The binder covers a mostly helical surface of a bacterial HEPN domain-containing protein, where two helices lie side by side and present a mix of nonpolar, polar and charged side chains. It is an 86-residue minibinder that meets this surface with its own first two helices.

Target sequence: MKHATDAALDQLDALLILLRQIEGLREKKRGTFYRRSSAFLHFHEDPKGLFADLRYPDDWHRFPVNTEAEQNALVTAARDLLQSLQATQSTRRTA

Starting binder sequence: SQRERVERAFRLAGAYAIDQLRRGVPPAEAQEFLARASLDLARRYDRRDVTEFAFRTAREVSRAAGLGEASLRRFQREFRRRLAAQ

Here is the predicted structure of the unmutated complex.
Amino acid sequence: MKHATDAALDQLDALLILLRQIEGLREKKRGTFYRRSSAFLHFHEDPKGLFADLRYPDDWHRFPVNTEAEQNALVTAARDLLQSLQATQSTRRTA
Amino acid sequence: SQRERVERAFRLAGAYAIDQLRRGVPPAEAQEFLARASLDLARRYDRRDVTEFAFRTAREVSRAAGLGEASLRRFQREFRRRLAAQ
């Protein structure tokens, strides 16, 4: 599995447009999204299809992104993770 | 085709916005998300196609949010104003 090429990212154009609208993310290069100073979401290309890697506190989690339903699930997961990280940082408790 | 890409983009944006509404996101936030996505698409795709699908999608989002026709017309007027300002 390797980082998605421009050809693979062309297939994800609609998904990328949506991700660019999510507050808290910066697309530092095509298909690679950062939260603050850390890599948050990027895409991989595999013989079995296209995948997104999303950075959870413990590790990267992999999501398929080949169908509209899968792409919607990824965007939802990314927003949920951002909300969770914001809530954790907004409380006075430490990890 | 490019029109089919626009239609697919709005299906994805609409489904996401409606899911966010069901999760408790304020209607104004869901509408602003749709407006920003639509304006970005209009920079890259045919403005008539984008406007057509944006208005269809905004109607769906308004219905899901329990908003009336006045809210939808406000979205449409503001979108046209913002589009012209690009």

All structures and binding effects described here come from computation, not from experiment. Each variant makes one substitution in the binder and is compared with the best design so far.

The first variant is F33L, in the binder's second helix, where phenylalanine rests against target L18 and Q21. The substitution is predicted to be neutral, and F33 stays. Leucine only grazes target L18, which suggests that a smaller hydrophobic side chain can serve here even with less contact.

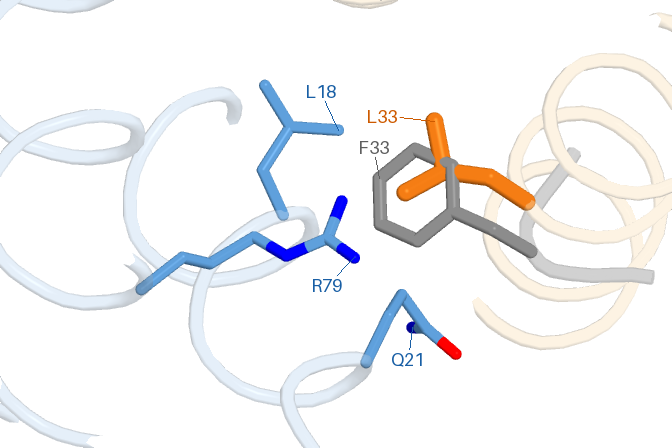
F33L is shown with target L18, Q21 and R79, with the old side chain in gray, the new one in orange and target residues in blue. Throughout, dashed lines are the polar contacts of just the one model drawn; the discussion ignores those that don't recur across predictions.

L12V shortens a first-helix leucine that sits among target A14, L15, L18, Q71 and N72. This variant is predicted to bind worse and is set aside. Valine reaches only target L18 and E68, so it is probably too short to fill the space between the two target helices.

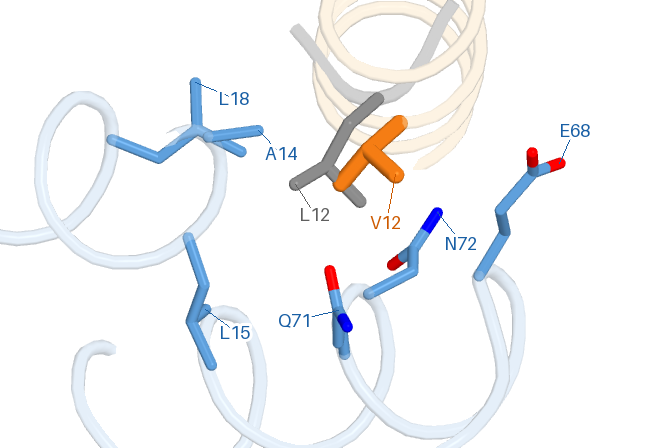
L12V appears among target A14, L15, L18, E68, Q71 and N72.

F33K puts a charged side chain in place of the ring that lies against target L18 and Q21. The calculation disfavors it, so phenylalanine remains. Lysine makes only glancing contact with target Q21 and E23. Since leucine is tolerated here, the likely problem is the loss of hydrophobic character beside target L18.

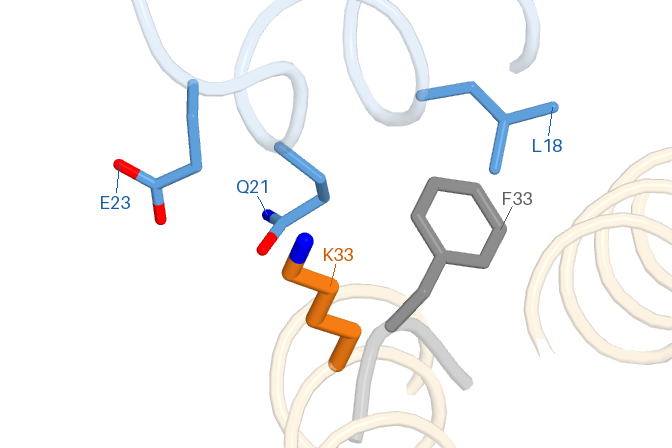
F33K is drawn with target L18, Q21 and E23.

In the first helix, R11P replaces an arginine that forms a salt bridge with target E68. The substitution is expected to reduce affinity and is dropped. Proline still touches that glutamate but cannot pair with its charge. It also lacks the backbone NH needed for helical hydrogen bonding, and either loss could be responsible.

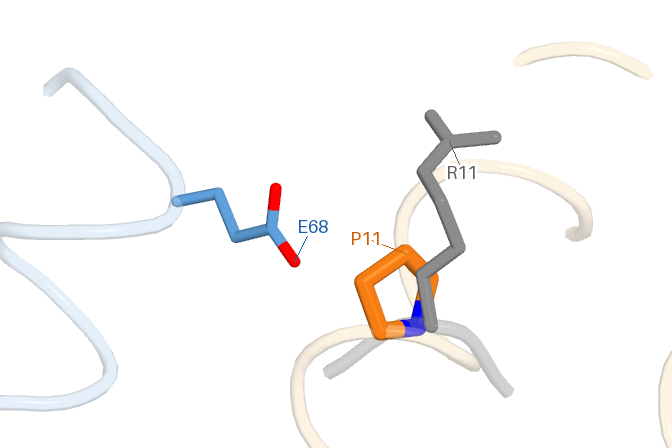
R11P is shown beside target E68.

F10L changes a first-helix residue that has no consistent contact with the target. The variant is predicted to bind better and becomes the best design so far. Leucine also stays clear of the target. Nearby contacts shift, with binder A9 meeting target A14 and binder Y16 meeting target L18, but the same shifts accompany the neutral F33L, so they do not explain the gain. An effect on the binder's own packing is possible.

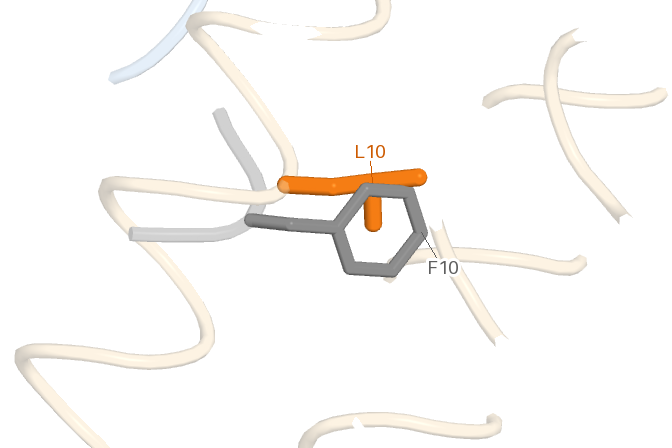
F10L is shown with no target residue near enough to draw.

With L10 in place, L12Y enlarges the leucine that now contacts target A14, L15, L18, E68 and Q71. It is predicted to be strongly deleterious, and leucine is retained. Tyrosine keeps those neighbors and adds target N72, with a hydrogen bond to its backbone. The contacts alone do not account for the penalty, but a bulky ring with a polar tip may fit poorly in a space that suits leucine.

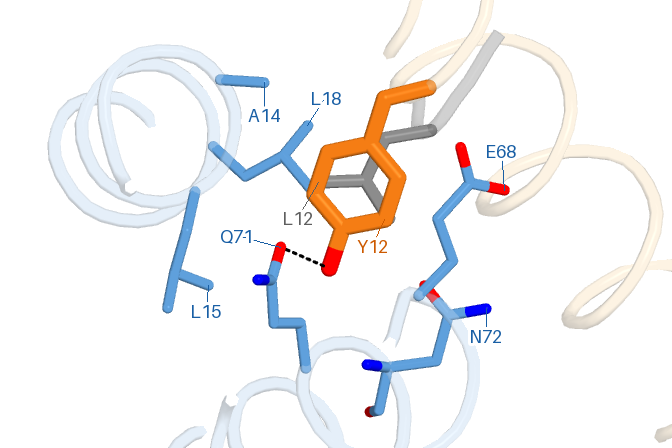
L12Y is surrounded by target A14, L15, L18, E68, Q71 and N72.

A15G removes a first-helix methyl group that just brushes target N72. The calculation favors this substitution, and it is carried forward with L10. Glycine has the same faint contact, and nothing changes elsewhere to explain the result. Glycine usually costs helix stability, so perhaps a slightly closer approach to the target outweighs that cost here.

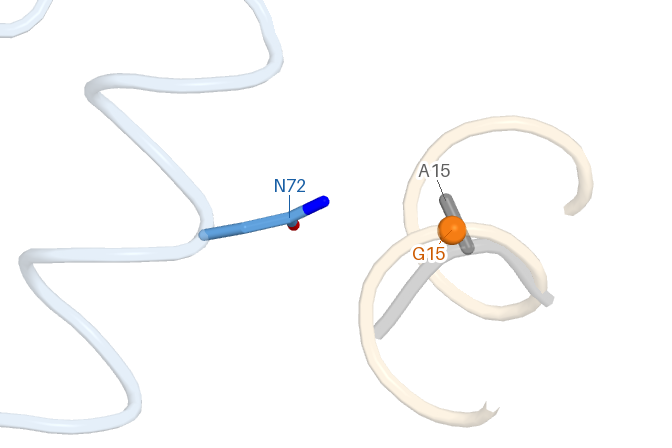
A15G appears next to target N72.

In the second helix, A37V enlarges an alanine that lies against target Q21. This is expected to enhance affinity greatly, and V37 joins L10 and G15 in the best design so far. Valine keeps the contact with target Q21 and also reaches L18. Elsewhere, binder A9, L12 and F33 gain contacts with target I17, N72 and R79, respectively. The added methyl groups probably fill a gap over the target leucine and help seat both binder helices.

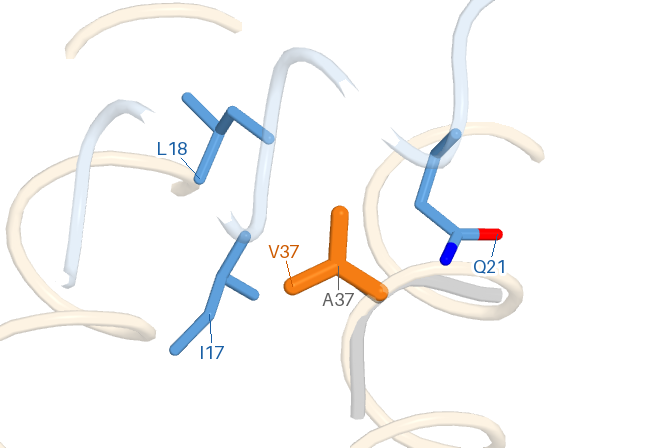
A37V is drawn with target I17, L18 and Q21.

V37N exchanges that valine, nestled against target L18 and Q21, for a polar amide. The variant is predicted to bind far worse and is discarded. Asparagine only skims both residues, while binder A13 loses target L18 and binder F33 loses target Q21. An amide is costly to remove from water, which likely makes it a poor cover for a hydrophobic patch.

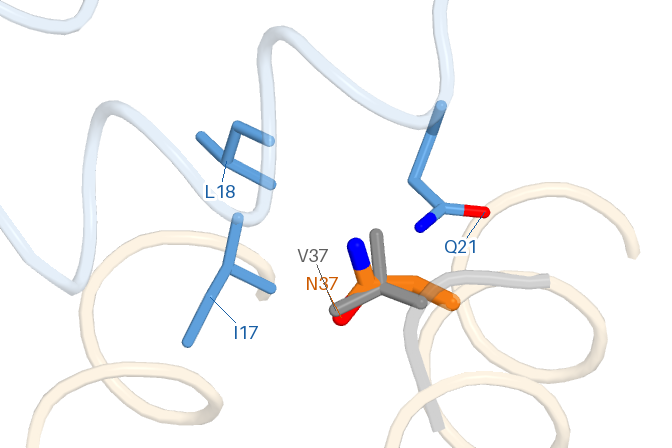
V37N is shown facing target I17, L18 and Q21.

L12Y is next made in the design carrying G15 and V37, where the leucine contacts target A14, L15, L18, E68 and N72. Once more the calculation strongly disfavors it, and L12 stays. This time tyrosine hydrogen-bonds to target Q71, while binder A9, A13 and Y16 lose their contacts with target A14, L18 and T76, respectively. The ring may be wedging the first helix away. Together with L12V, this points to a site with narrow limits on size and shape.

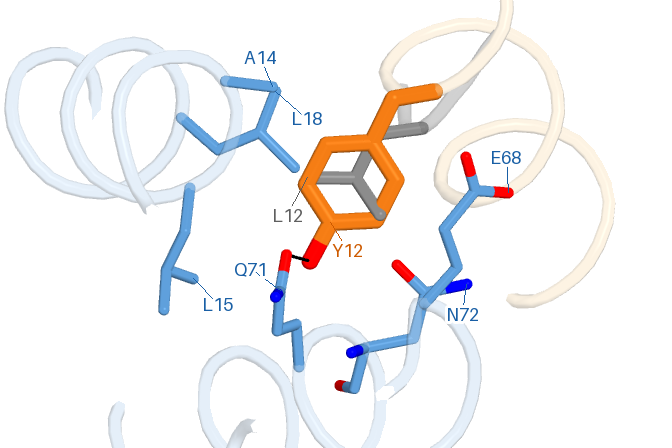
L12Y is pictured with target A14, L15, L18, E68, Q71 and N72.

L41Y alters a second-helix leucine that leans on target I17. The substitution is expected to hurt a great deal and is not kept. Tyrosine still meets target I17 and adds a hydrogen bond to target D13, but binder A9, L12 and A13 part from target I17, N72 and L18, respectively. The new polar bond probably cannot repay the packing that the larger side chain disturbs.

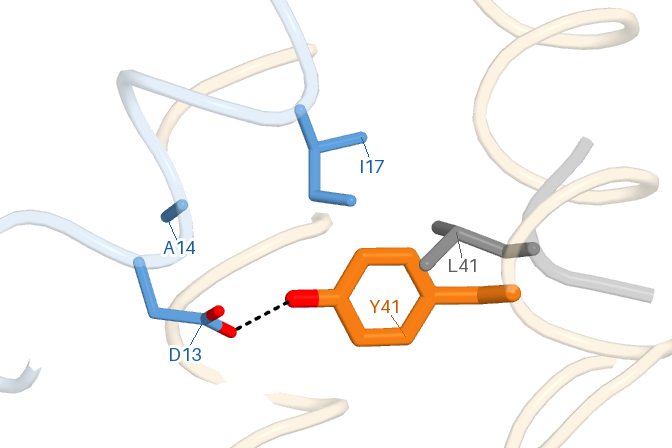
L41Y appears with target D13, A14 and I17.

Y16S removes a first-helix ring that lies across target N72, V75 and T76 and hydrogen-bonds to target R79. Binding is predicted to be worse, so tyrosine is retained. Serine makes only marginal contact with target L18, N72 and V75. Binder Q20 and E29 take up interactions with target R79, but these apparently do not replace the broad surface of the ring.

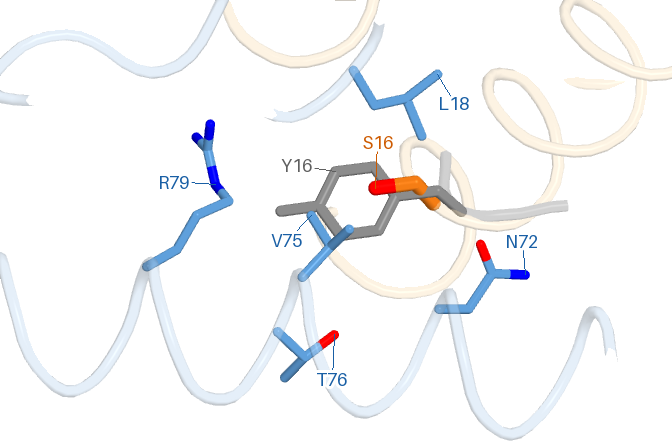
Y16S is drawn alongside target L18, N72, V75, T76 and R79.

R8E reverses the charge of a first-helix residue that now only grazes target A14. The calculation shows no clear preference, and R8 stays. Glutamate is just as loosely associated with target A14, so charge seems to matter little at this peripheral position.

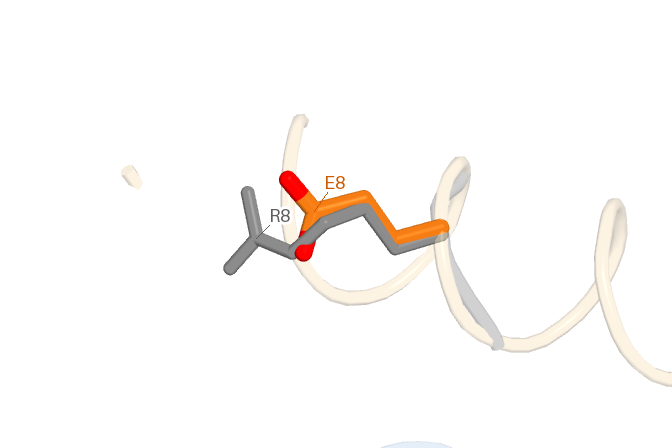
R8E is shown without target residues, as none is close enough to draw.

Farther along the same helix, D19L replaces an aspartate in light contact with target N72. Affinity is expected to stay about the same, and the substitution is not adopted. Leucine sits more fully against target N72, but a hydrophobic group probably gains little from covering a polar amide.

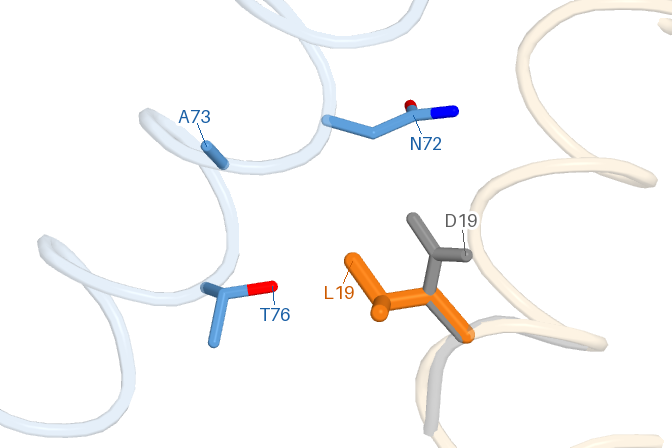
D19L appears near target N72, A73 and T76.

G68S adds a small side chain to a binder loop position that does not engage the target. It is predicted to be neutral, leaving glycine in place. Serine makes no lasting contact either, and the loop presumably accommodates both residues.

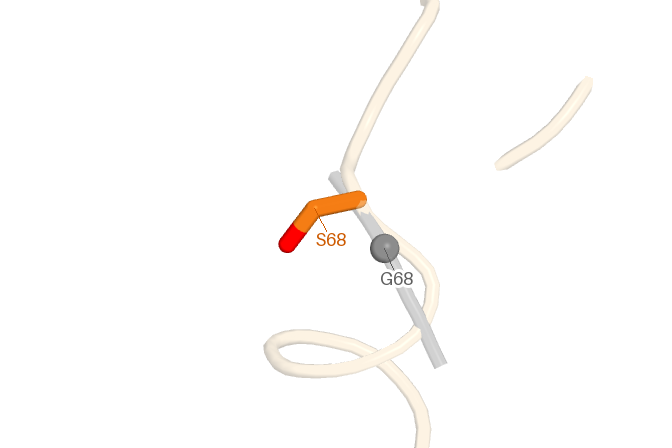
G68S is pictured with no target residue in drawing range.

V37T swaps a methyl group for a hydroxyl in the valine that contacts target L18 and Q21. This variant is disfavored by the calculation, and valine remains. Threonine keeps target Q21 but loses L18, and binder R36 loses its hydrogen bond to the backbone of target Q21. Because threonine and valine have nearly the same shape, the comparison suggests that position 37 needs nonpolar character as well as bulk, in keeping with the alanine and asparagine results.

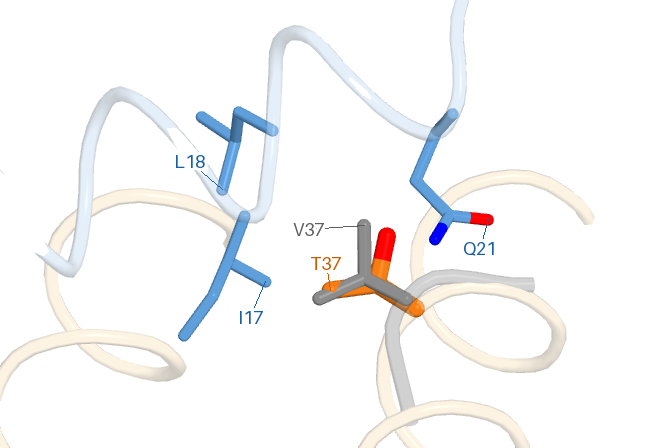
V37T is shown against target I17, L18 and Q21.

In the binder's third helix, R63K changes an arginine that lies outside the interface. The substitution is expected neither to help nor to hurt, and R63 is kept. Lysine preserves the charge and likewise finds no partner on the target, which probably explains the indifference.

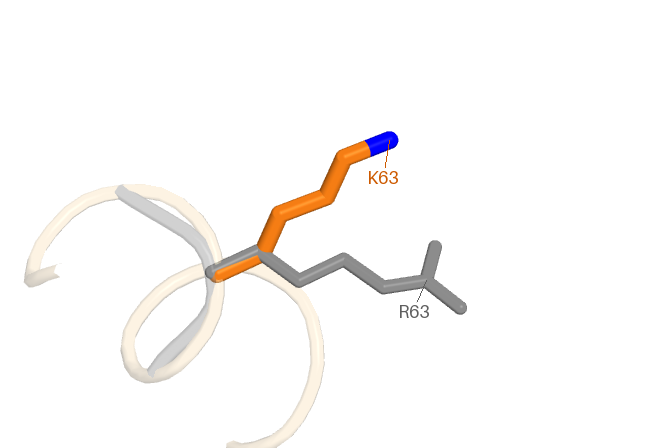
R63K is drawn with no target residue close enough to include.

A9S adds a hydroxyl to a first-helix alanine tucked against target A14 and I17. The variant is predicted to bind about equally well, so alanine stays. Serine retains target A14 but loses I17, while binder R8 gains a salt bridge with target D13. These small changes may offset each other.

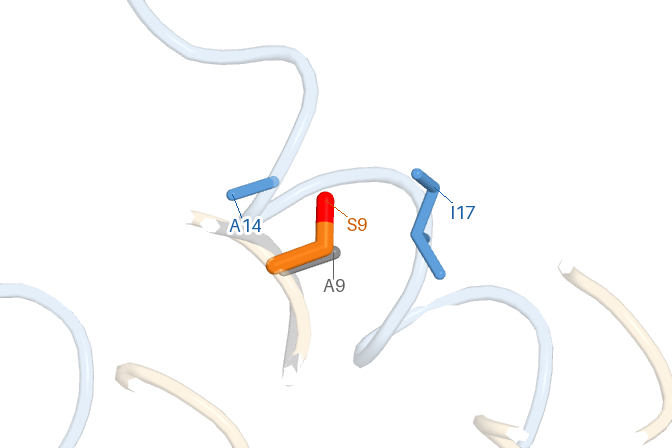
A9S appears beside target A14 and I17.

The best design overall carries F10L, A15G and A37V. It is predicted to bind far better than the starting design, and its interface is modelled with confidence.

Final binder sequence: SQRERVERALRLAGGYAIDQLRRGVPPAEAQEFLARVSLDLARRYDRRDVTEFAFRTAREVSRAAGLGEASLRRFQREFRRRLAAQ

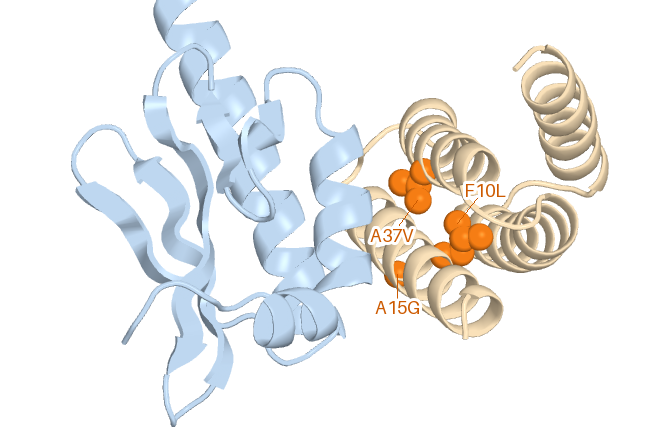
The whole final complex is shown with the target in pale blue, the binder in pale orange and the side chains changed by F10L, A15G and A37V as orange spheres.

Against this target, the predictions favor closely fitted hydrophobic side chains over the patch formed by target A14, L15, I17 and L18. Among the residues tried, that means leucine at binder positions 12 and 41, valine at 37, and phenylalanine or leucine at 33. They also favor tyrosine at binder position 16, spanning target N72, V75 and T76 and bonding to R79, and arginine over proline at 11, opposite target E68. Binder L10 and G15 are preferred for reasons the contacts leave open. At the edges, binder R5 and R23 form modelled salt bridges with target D13 and D80, though no variant tests their worth, and the substitutions tried at binder positions 8, 9, 19, 63 and 68 make little predicted difference.

The predictions argue against shrinking binder residue 12 or 16, placing tyrosine at 12 or 41, and putting polar or charged side chains at 33 or 37. Around the target's hydrophobic patch, they favor a snug nonpolar fit over an extra hydrogen bond.